The target is a bacterial cupin domain-containing protein.

Target sequence: MESFVVKRNACSHHEIFPGVHIYTAAGEAMMLSLVEFDPGAVVESHSHPHEQVGLLLEGELTFTIGDHQETVQPGDMWRIPGGVVHSAVAGDQPVKALDVFHPIREDYL

Starting antibody Fv, numbered sequentially along each chain: VH: QVQLVQSGAEVKKPGASVKVSCKASGYTLTHRYFHWVRQAPGQGLEYMGWIRFSRGNTNYAQKFQGRVTMTRDTSISTVYMEVRRLRSDDTAVYYCATRQLEDLVWGQGTLVTVSS VL: DIVMTQSPSSLSASVGDRVTITCRASQNIGLNLHWYQHEPGKAPKLLIYANSKLYGGVTSRFSGSGSGTDFTLTISTLQPEDFATYYCLQYGPYDITFGGGTKVDIK

The two are predicted to dock like this:
Amino acid sequence: MESFVVKRNACSHHEIFPGVHIYTAAGEAMMLSLVEFDPGAVVESHSHPHEQVGLLLEGELTFTIGDHQETVQPGDMWRIPGGVVHSAVAGDQPVKALDVFHPIREDYL
Amino acid sequence: QVQLVQSGAEVKKPGASVKVSCKASGYTLTHRYFHWVRQAPGQGLEYMGWIRFSRGNTNYAQKFQGRVTMTRDTSISTVYMEVRRLRSDDTAVYYCATRQLEDLVWGQGTLVTVSS
Amino acid sequence: DIVMTQSPSSLSASVGDRVTITCRASQNIGLNLHWYQHEPGKAPKLLIYANSKLYGGVTSRFSGSGSGTDFTLTISTLQPEDFATYYCLQYGPYDITFGGGTKVDIK
């Protein structure tokens, strides 16, 4: 039986781009992904069918979502429909963000 | 590090059934989806469906509905794919696969030959 | 449901040729397009992921381009080891969609 609480050290860890680390925990339908960026780290343009929402916890992050580009501050949130091409660039300080995917990203397990 | 090892080749007669196994090692399987794909001689890759390891729930491609059953055994980290009422055109190499980041991790393939 | 249409279904080429293979998705899939090489008797091997990103260890003779619905795999200078079948694929939320494959044969 899986525990209801997933401690940080029990999360799946991946470096998905240079200096971009994710720590994931999946439920049945949704996945949390805690994202840590080194300063200046880049999530290169990509797309996936999963809907992605999230919020910025620390630092400064500049998103490009489709044709829209915007810099977000801690407390700001995003909603990226499935299939939409997006990228992100961390500012000159470390960044922490939280993403939620629906359905789960099996590639991030 | 992540490996999928499939059962060996099989020769079957028309009308029989075949059950191919795929044993996973090297990582936690609980939330993973396992995909089955086949390739008949001279044909392209054909998606058969998936099974989710934790719940055992499945989804089959329409062509295979009613003839294919996918199951798993959590105690030995193994998924199975069974094709019933075999026909000569079911002769193919059958692959299991699961995702890891940008790639699909593939089993080595299992040749199933259906001949009279 | 997404349909992936790959062309040509086969082609003949010589060592040294530039080869292009196309894949068209029935709807916009952004950059969610990946290319695999498949040799008979072996498991498929990833070449290009997310449209244009070269998988580690794959020779730079392979490149991918396109977006949305129209995608191209290019082999700049065909080598003897490149005679194989090539597939485009995209990931759904749960399932996988393959193109029909392009067999590259020696001329």

The structures and binding effects described here are a prediction model's presumably sensible estimates, and none has been measured.

## Heavy-chain 33

What happens when heavy-chain Y33R puts a positive charge in the first binding loop? The candidate outperforms the starting design in silico. Tyr33 lies against the target's Ile104 and Glu106, whereas Arg33 concentrates on Glu106, adding a salt bridge and a hydrogen bond from its own backbone. Heavy-chain His35 loses its bond to that glutamate, while heavy-chain His31 gains contact with the target's Gly27 and Ile104. Charge pairing probably explains the benefit, and this becomes the working design.

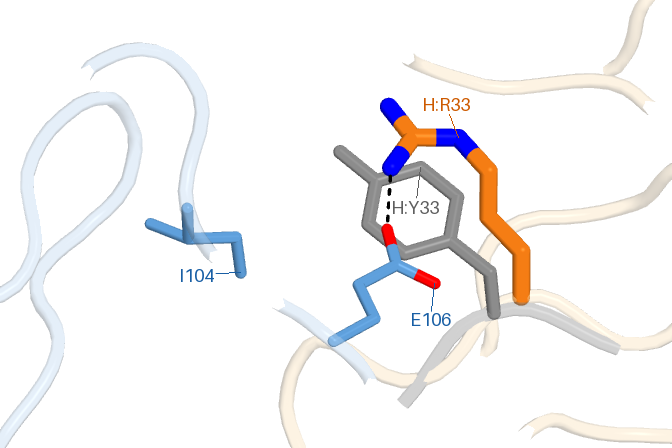
Heavy-chain Y33R beside target Ile104 and Glu106, with the old side chain gray, the new one orange and target residues blue. Only one of the repeated predictions is pictured each time, with dashes for its possible hydrogen bonds; the description keeps to bonds found in a majority of the models.

## Heavy-chain 99

Can lysine stand in for arginine in the third loop, as in heavy-chain R99K? Predicted affinity decreases sharply. Arg99 forms a salt bridge with the target's Asp107; Lys99 still touches that residue but makes no bridge. Charge alone seems insufficient, perhaps because the pairing needs arginine's reach and broad guanidinium group.

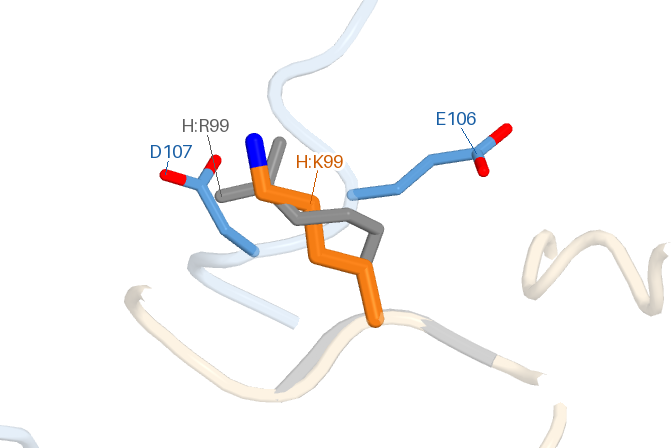
Heavy-chain R99K with target Glu106 and Asp107.

## Leucine at heavy-chain 99

What about a hydrophobic side chain there, through heavy-chain R99L? The result is a large predicted loss. Leucine has no charge to offer the target's Asp107, and the model cannot place the antibody reliably, so the new contacts are unknown. Arg99 stays.

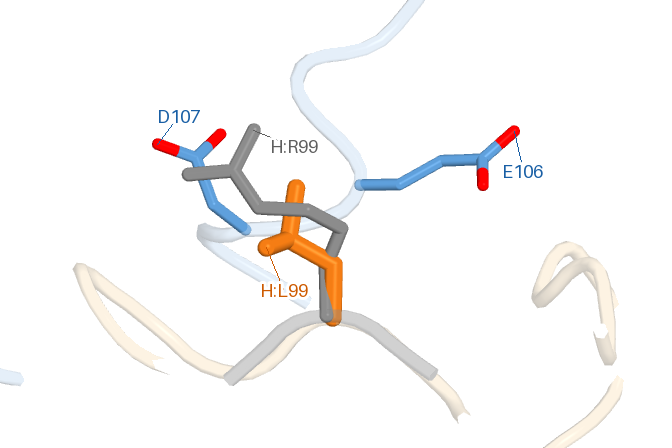
Heavy-chain R99L near target Glu106 and Asp107.

## Heavy-chain 31 and 52

How do heavy-chain H31R and R52K fare together? They bring a predicted gain. Like the histidine, Arg31 hydrogen-bonds to the backbone of the target's Ala26 and Gly27, but it also forms salt bridges with target Glu2 and Glu28. In the second loop, Lys52 retains the arginine's bridge to Glu28 while giving up its packing and its bond to that residue's backbone.

A long, positive side chain plausibly suits this acidic patch, although neither change is tested alone. Both enter the working design.

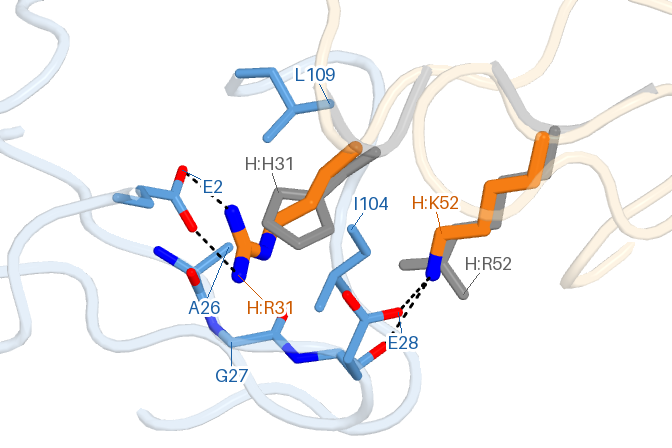
Heavy-chain H31R and R52K among target Glu2, Ala26, Gly27, Glu28, Ile104 and Leu109.

## Heavy-chain 101 and light-chain 93

What do heavy-chain L101K and light-chain P93S do to the third loops? This candidate underperforms badly in silico. In the working design, Leu101 rests against the target's His14 and Tyr108 and shares a backbone hydrogen bond with its Asp107, while Pro93 meets target Pro49 and Pro103. Polar replacements may spoil this largely nonpolar packing, but no dependable complex emerges to show how. Neither is kept.

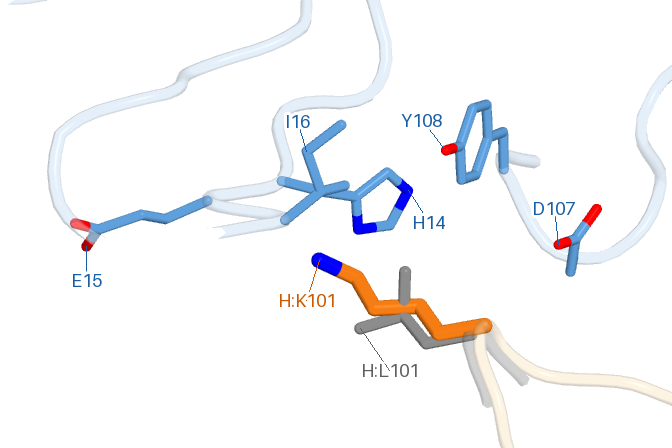
Heavy-chain L101K, laid onto the earlier design's pose, near target His14, Asp107 and Tyr108.

## Light-chain 30

What follows when light-chain G30N adds a side chain to the first loop? Predicted affinity decreases. Gly30 only grazes the target, whereas Asn30 contacts target Val85 and hydrogen-bonds to the backbone of target Gly83. Next door, however, light-chain Ile29 loses its backbone bond to the target's Ser47. Glycine may permit a loop shape worth more than the added contacts, and it stays.

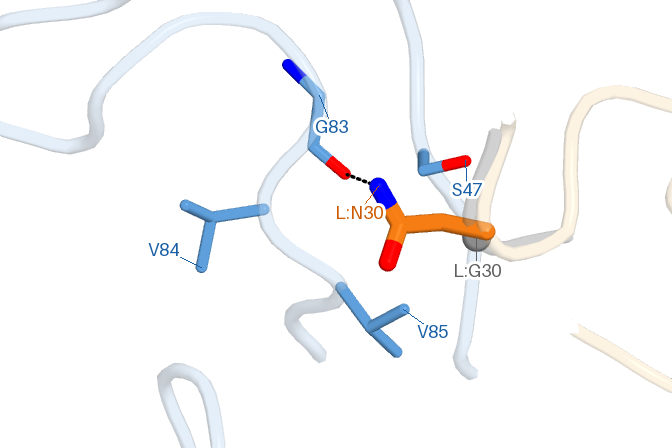
Light-chain G30N with target Ser47, Gly83 and Val85.

## Heavy-chain 28

Does heavy-chain T28N matter, at the edge of the first loop? Predicted affinity is essentially unchanged. Thr28 has no lasting contact, while Asn28 hydrogen-bonds to the target's Ser12 and touches its Leu109. Meanwhile, heavy-chain Arg32 loses its bond to the Leu109 backbone. These effects may cancel, and the working design keeps threonine.

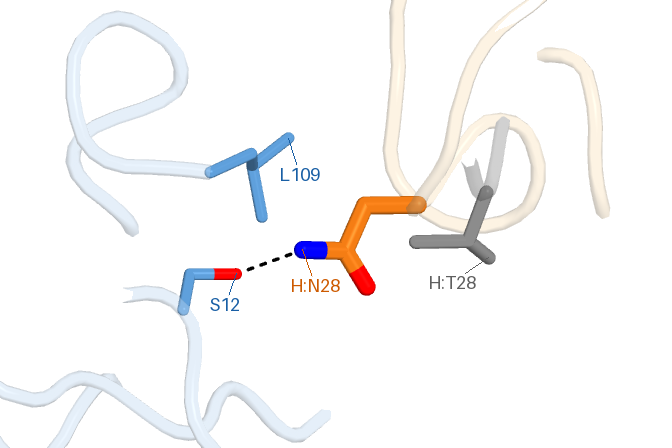
Heavy-chain T28N beside target Ser12 and Leu109.

## Heavy-chain 101 and light-chain 94

How does the pairing of heavy-chain L101Y and light-chain Y94H perform? It produces a steep predicted loss. Tyrosine is bulkier than the leucine lying against the target's His14 and Tyr108, and histidine offers less surface than the tyrosine meeting target Pro103. Either could disturb the fit, but the model finds no convincing arrangement to examine. Both changes are dropped.

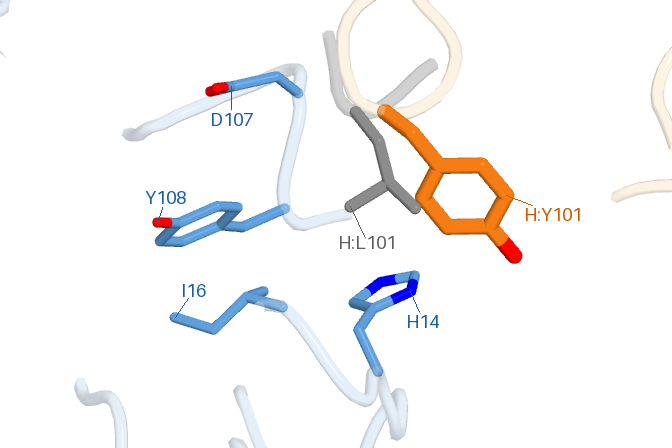
Heavy-chain L101Y, laid onto the earlier design's pose, near target His14, Ile16, Asp107 and Tyr108.

## Heavy-chain 31 and light-chain 32

What comes of combining heavy-chain R31F with light-chain N32R? The candidate falls far short of the working design in silico. Phenylalanine cannot reproduce Arg31's salt bridges to the target's Glu2 and Glu28, and a long arginine might crowd the place where Asn32's backbone bonds to target Ser47. With the binding geometry uncertain, both explanations remain conjecture, and the pair is set aside.

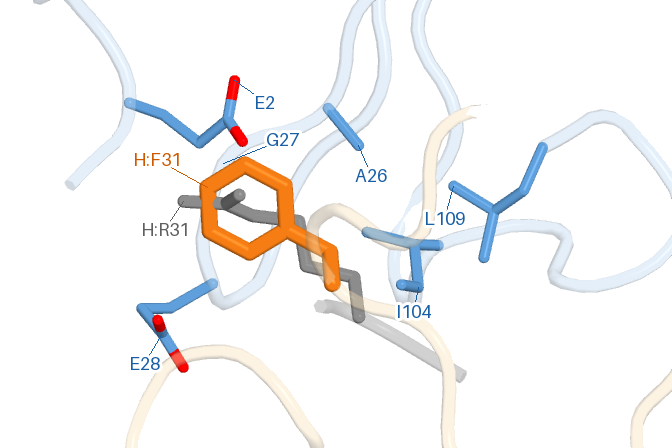
Heavy-chain R31F near target Glu2, Ala26, Gly27 and Glu28.

## Heavy-chain 102 and light-chain 53

What if heavy-chain E102Q and light-chain K53L each remove a charge? Predicted affinity increases. Glu102, in the third heavy-chain loop, has no consistent partner, and Gln102 just brushes the target's Ile16. In the second light-chain loop, Leu53 preserves the lysine's packing against target Glu44 but loses its hydrogen bond to the backbone of target Ser45.

These contacts do not explain the gain. Removing a negative charge near an acidic surface may help, but the changes are not tested separately. The working design takes both.

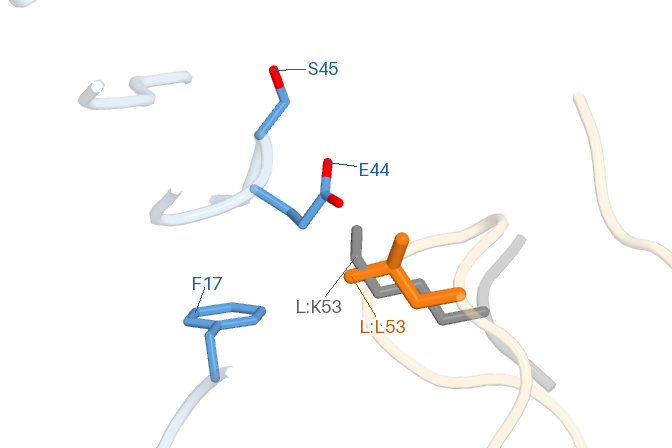
Light-chain K53L with target Phe17, Glu44 and Ser45.

## Light-chain 29 and 49

Where do light-chain I29H and the framework change Y49W lead? They lead to a predicted loss. Trp49 presses against the target's Phe17, which the tyrosine only skims, but His29 lacks Ile29's backbone bond to target Ser47. The first light-chain loop rearranges its contacts: Gly30 now bonds to Ser47, while Leu31 loses its own bond there and trades target Ser45 and His46 for Pro49. That shift may outweigh the aromatic packing, and neither change is retained.

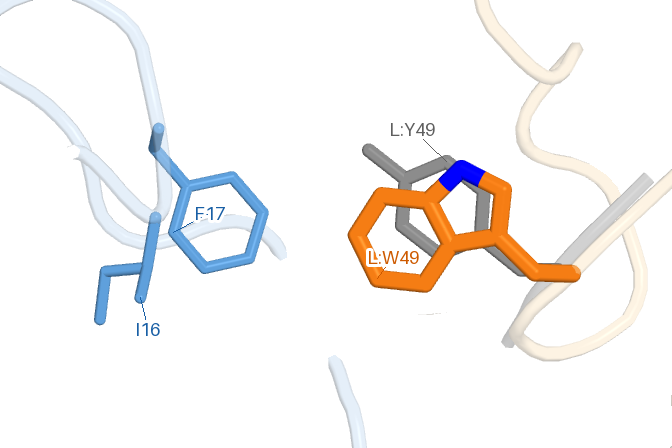
Light-chain Y49W beside target Ile16 and Phe17.

## Lysine at light-chain 30

Does a longer, charged side chain, from light-chain G30K, behave differently from asparagine? Predicted affinity decreases again, this time steeply. Lys30 likewise reaches the target's Val85 and the backbone of its Gly83, and light-chain Ile29 again loses its bond to target Ser47. The repeated pattern suggests that this loop needs glycine's small size or flexibility, so Gly30 remains.

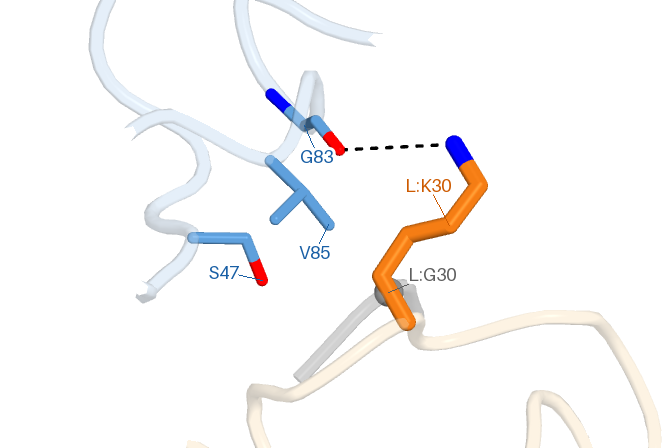
Light-chain G30K with target Ser47, Gly83 and Val85.

## Light-chain 32 and 91

How does the model respond to light-chain N32K with Y91P? It returns a large predicted loss. Asn32 bonds through its backbone to the target's Ser47, and Tyr91, in the third loop, lightly touches target Pro49. A long lysine or a rigid proline could distort these loops, but the predicted complex is too uncertain to tell. The working design stands.

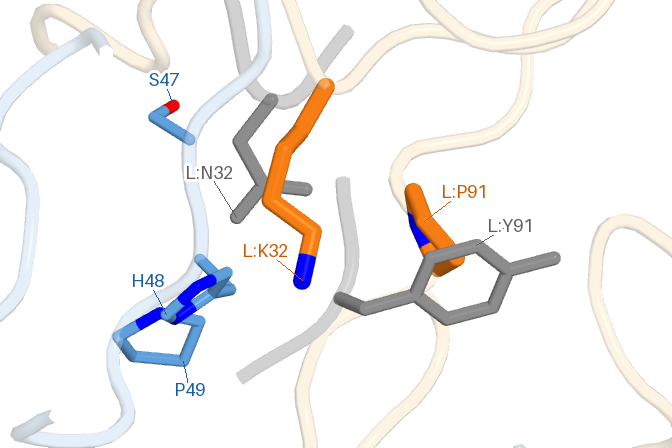
Light-chain N32K and Y91P near target Ser47, His48 and Pro49.

## Heavy-chain 32 and light-chain 49

What is the effect of heavy-chain R32H together with light-chain Y49L? The pair underperforms by a wide margin in silico. His32 still meets the target's terminal Leu109 but lacks the arginine's hydrogen bond to its backbone, and Leu49 loses the tyrosine's faint contact with target Phe17. Heavy-chain Arg99 and Leu101 add packing against target Glu106 and Tyr108, respectively, apparently without compensating. Either change could be responsible, and both are discarded.

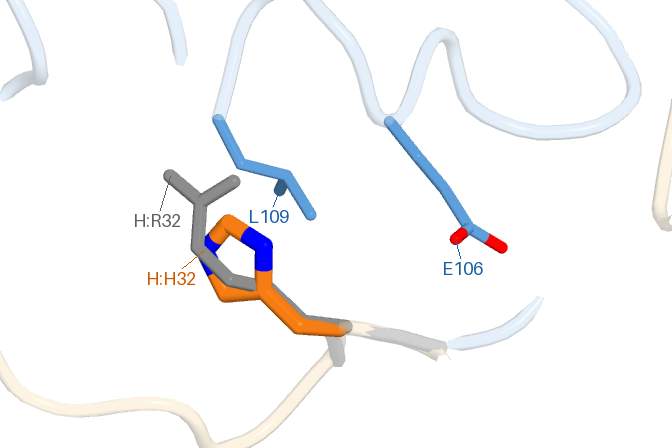
Heavy-chain R32H beside target Glu106 and Leu109.

## Serine at heavy-chain 101

What does heavy-chain L101S do on its own? Predicted affinity drops markedly. Leu101's packing against the target's His14 and its backbone bond to target Asp107 give way to a glancing contact with Asp107. Light-chain Leu53 also leaves target Glu44, although heavy-chain Arg99 gains contact with target Glu106. Together with the lysine and tyrosine candidates, this suggests that a medium-sized aliphatic side chain seats the loop. Leucine stays.

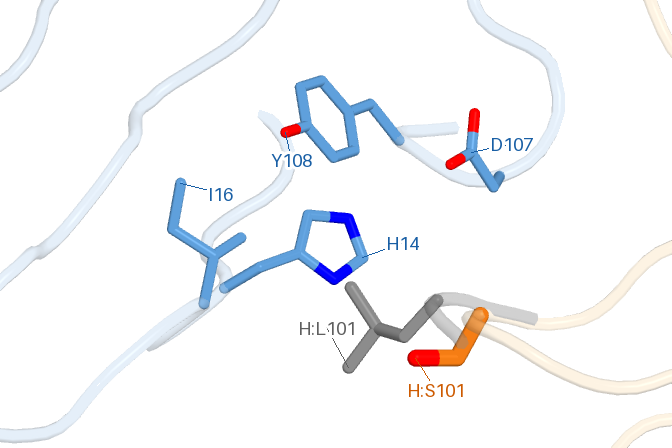
Heavy-chain L101S with target His14, Ile16, Asp107 and Tyr108.

## Heavy-chain 99 and light-chain 32

And heavy-chain R99H alongside light-chain N32D? The outcome is a heavy predicted loss, and neither is adopted. Asp32 preserves the backbone bond to the target's Ser47, while His99 touches target Asp107 without arginine's salt bridge. The missing bridge echoes the lysine result, though the aspartate's added negative charge may also contribute.

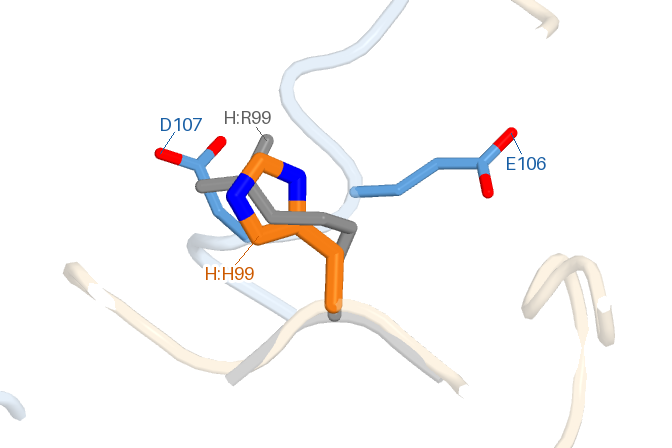
Heavy-chain R99H near target Glu106 and Asp107.

## Light-chain 31

How does the first loop take the proline of light-chain L31P? The candidate underperforms severely in silico. Leu31 lies along the target's Ser45, His46 and Val85 and bonds through its backbone to target Ser47. Pro31 touches His46, Ser47 and Val85, but that hydrogen bond disappears, as does the one from light-chain Asn32. Proline has no backbone amide hydrogen and restricts loop shape, which could account for both losses. The change is left out.

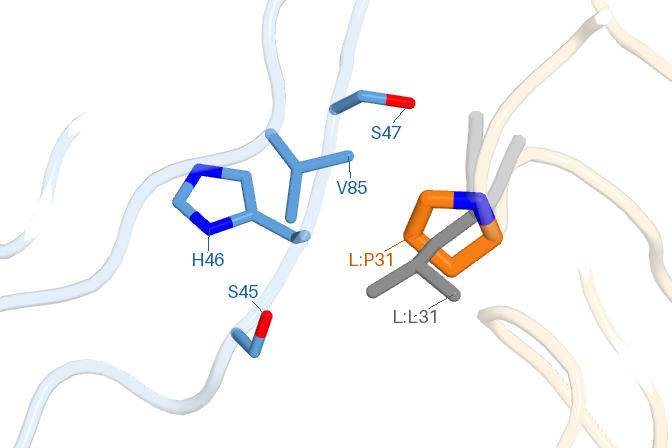
Light-chain L31P with target Ser45, His46, Ser47 and Val85.

## Heavy-chain 33 and light-chain 31

What of two chemically conservative changes, heavy-chain R33K and light-chain L31I? Predicted affinity decreases substantially. Lys33 keeps the packing and salt bridge with the target's Glu106 but loses the backbone hydrogen bond, while heavy-chain His35 and Arg99 pick up contacts with that glutamate. Ile31 reproduces the leucine's contacts. Such modest differences do not readily explain so large a loss, and neither change is kept.

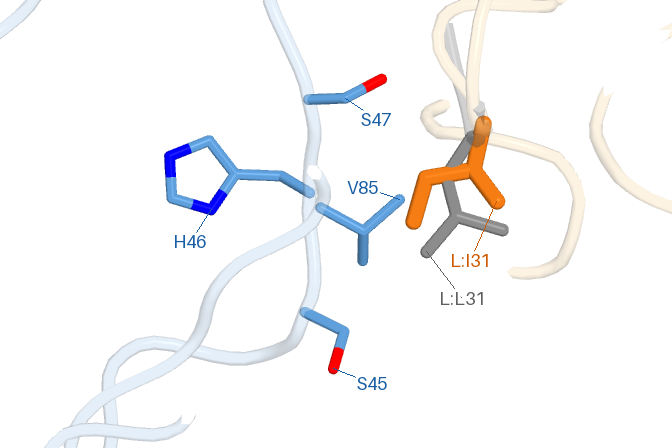
Light-chain L31I with target Ser45, His46, Ser47 and Val85.

## What the predictions favor

The best design overall carries heavy-chain H31R, Y33R, R52K and E102Q with light-chain K53L. It far outperforms the starting design in silico, and its interface is modelled with confidence.

Final sequence: VH: QVQLVQSGAEVKKPGASVKVSCKASGYTLTRRRFHWVRQAPGQGLEYMGWIKFSRGNTNYAQKFQGRVTMTRDTSISTVYMEVRRLRSDDTAVYYCATRQLQDLVWGQGTLVTVSS VL: DIVMTQSPSSLSASVGDRVTITCRASQNIGLNLHWYQHEPGKAPKLLIYANSLLYGGVTSRFSGSGSGTDFTLTISTLQPEDFATYYCLQYGPYDITFGGGTKVDIK

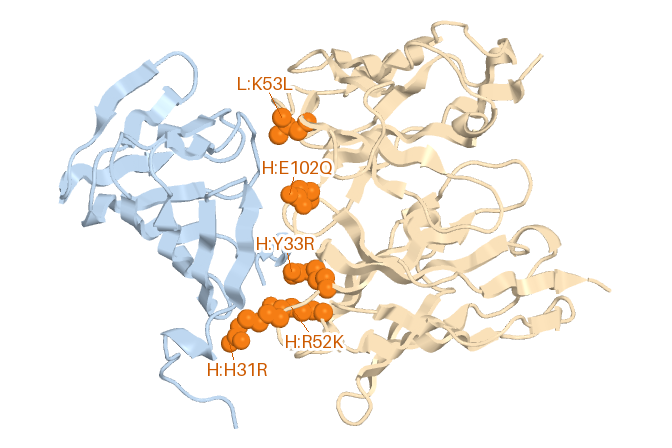
The whole final complex, with the target pale blue, the antibody pale orange and side chains that differ from the start as orange spheres.

On the heavy chain, the predictions favor positive side chains facing the target's acidic residues: Arg31 for Glu2 and Glu28, Lys52 and Arg55 for Glu28, Arg33 for Glu106, and Arg99 for Asp107. Lysine is no substitute at position 99. They also favor keeping heavy-chain Arg32 against target Leu109, and the aliphatic heavy-chain Leu101 against target His14, with its backbone bonded to Asp107.

On the light chain, shape seems to matter most. Ile29, Leu31 and Asn32 bond through their backbones to the target's Ser47, apparently helped by a glycine at position 30. Light-chain Leu53, Pro93 and Tyr94 supply packing against target Glu44, Pro49 and Pro103, respectively.

The predictions argue against replacing heavy-chain Arg99, shrinking heavy-chain Leu101 to serine, adding a side chain at light-chain 30 or placing proline at light-chain 31. Above all, they discourage buying a new peripheral contact at the cost of the backbone hydrogen bonds to the target's Ser47.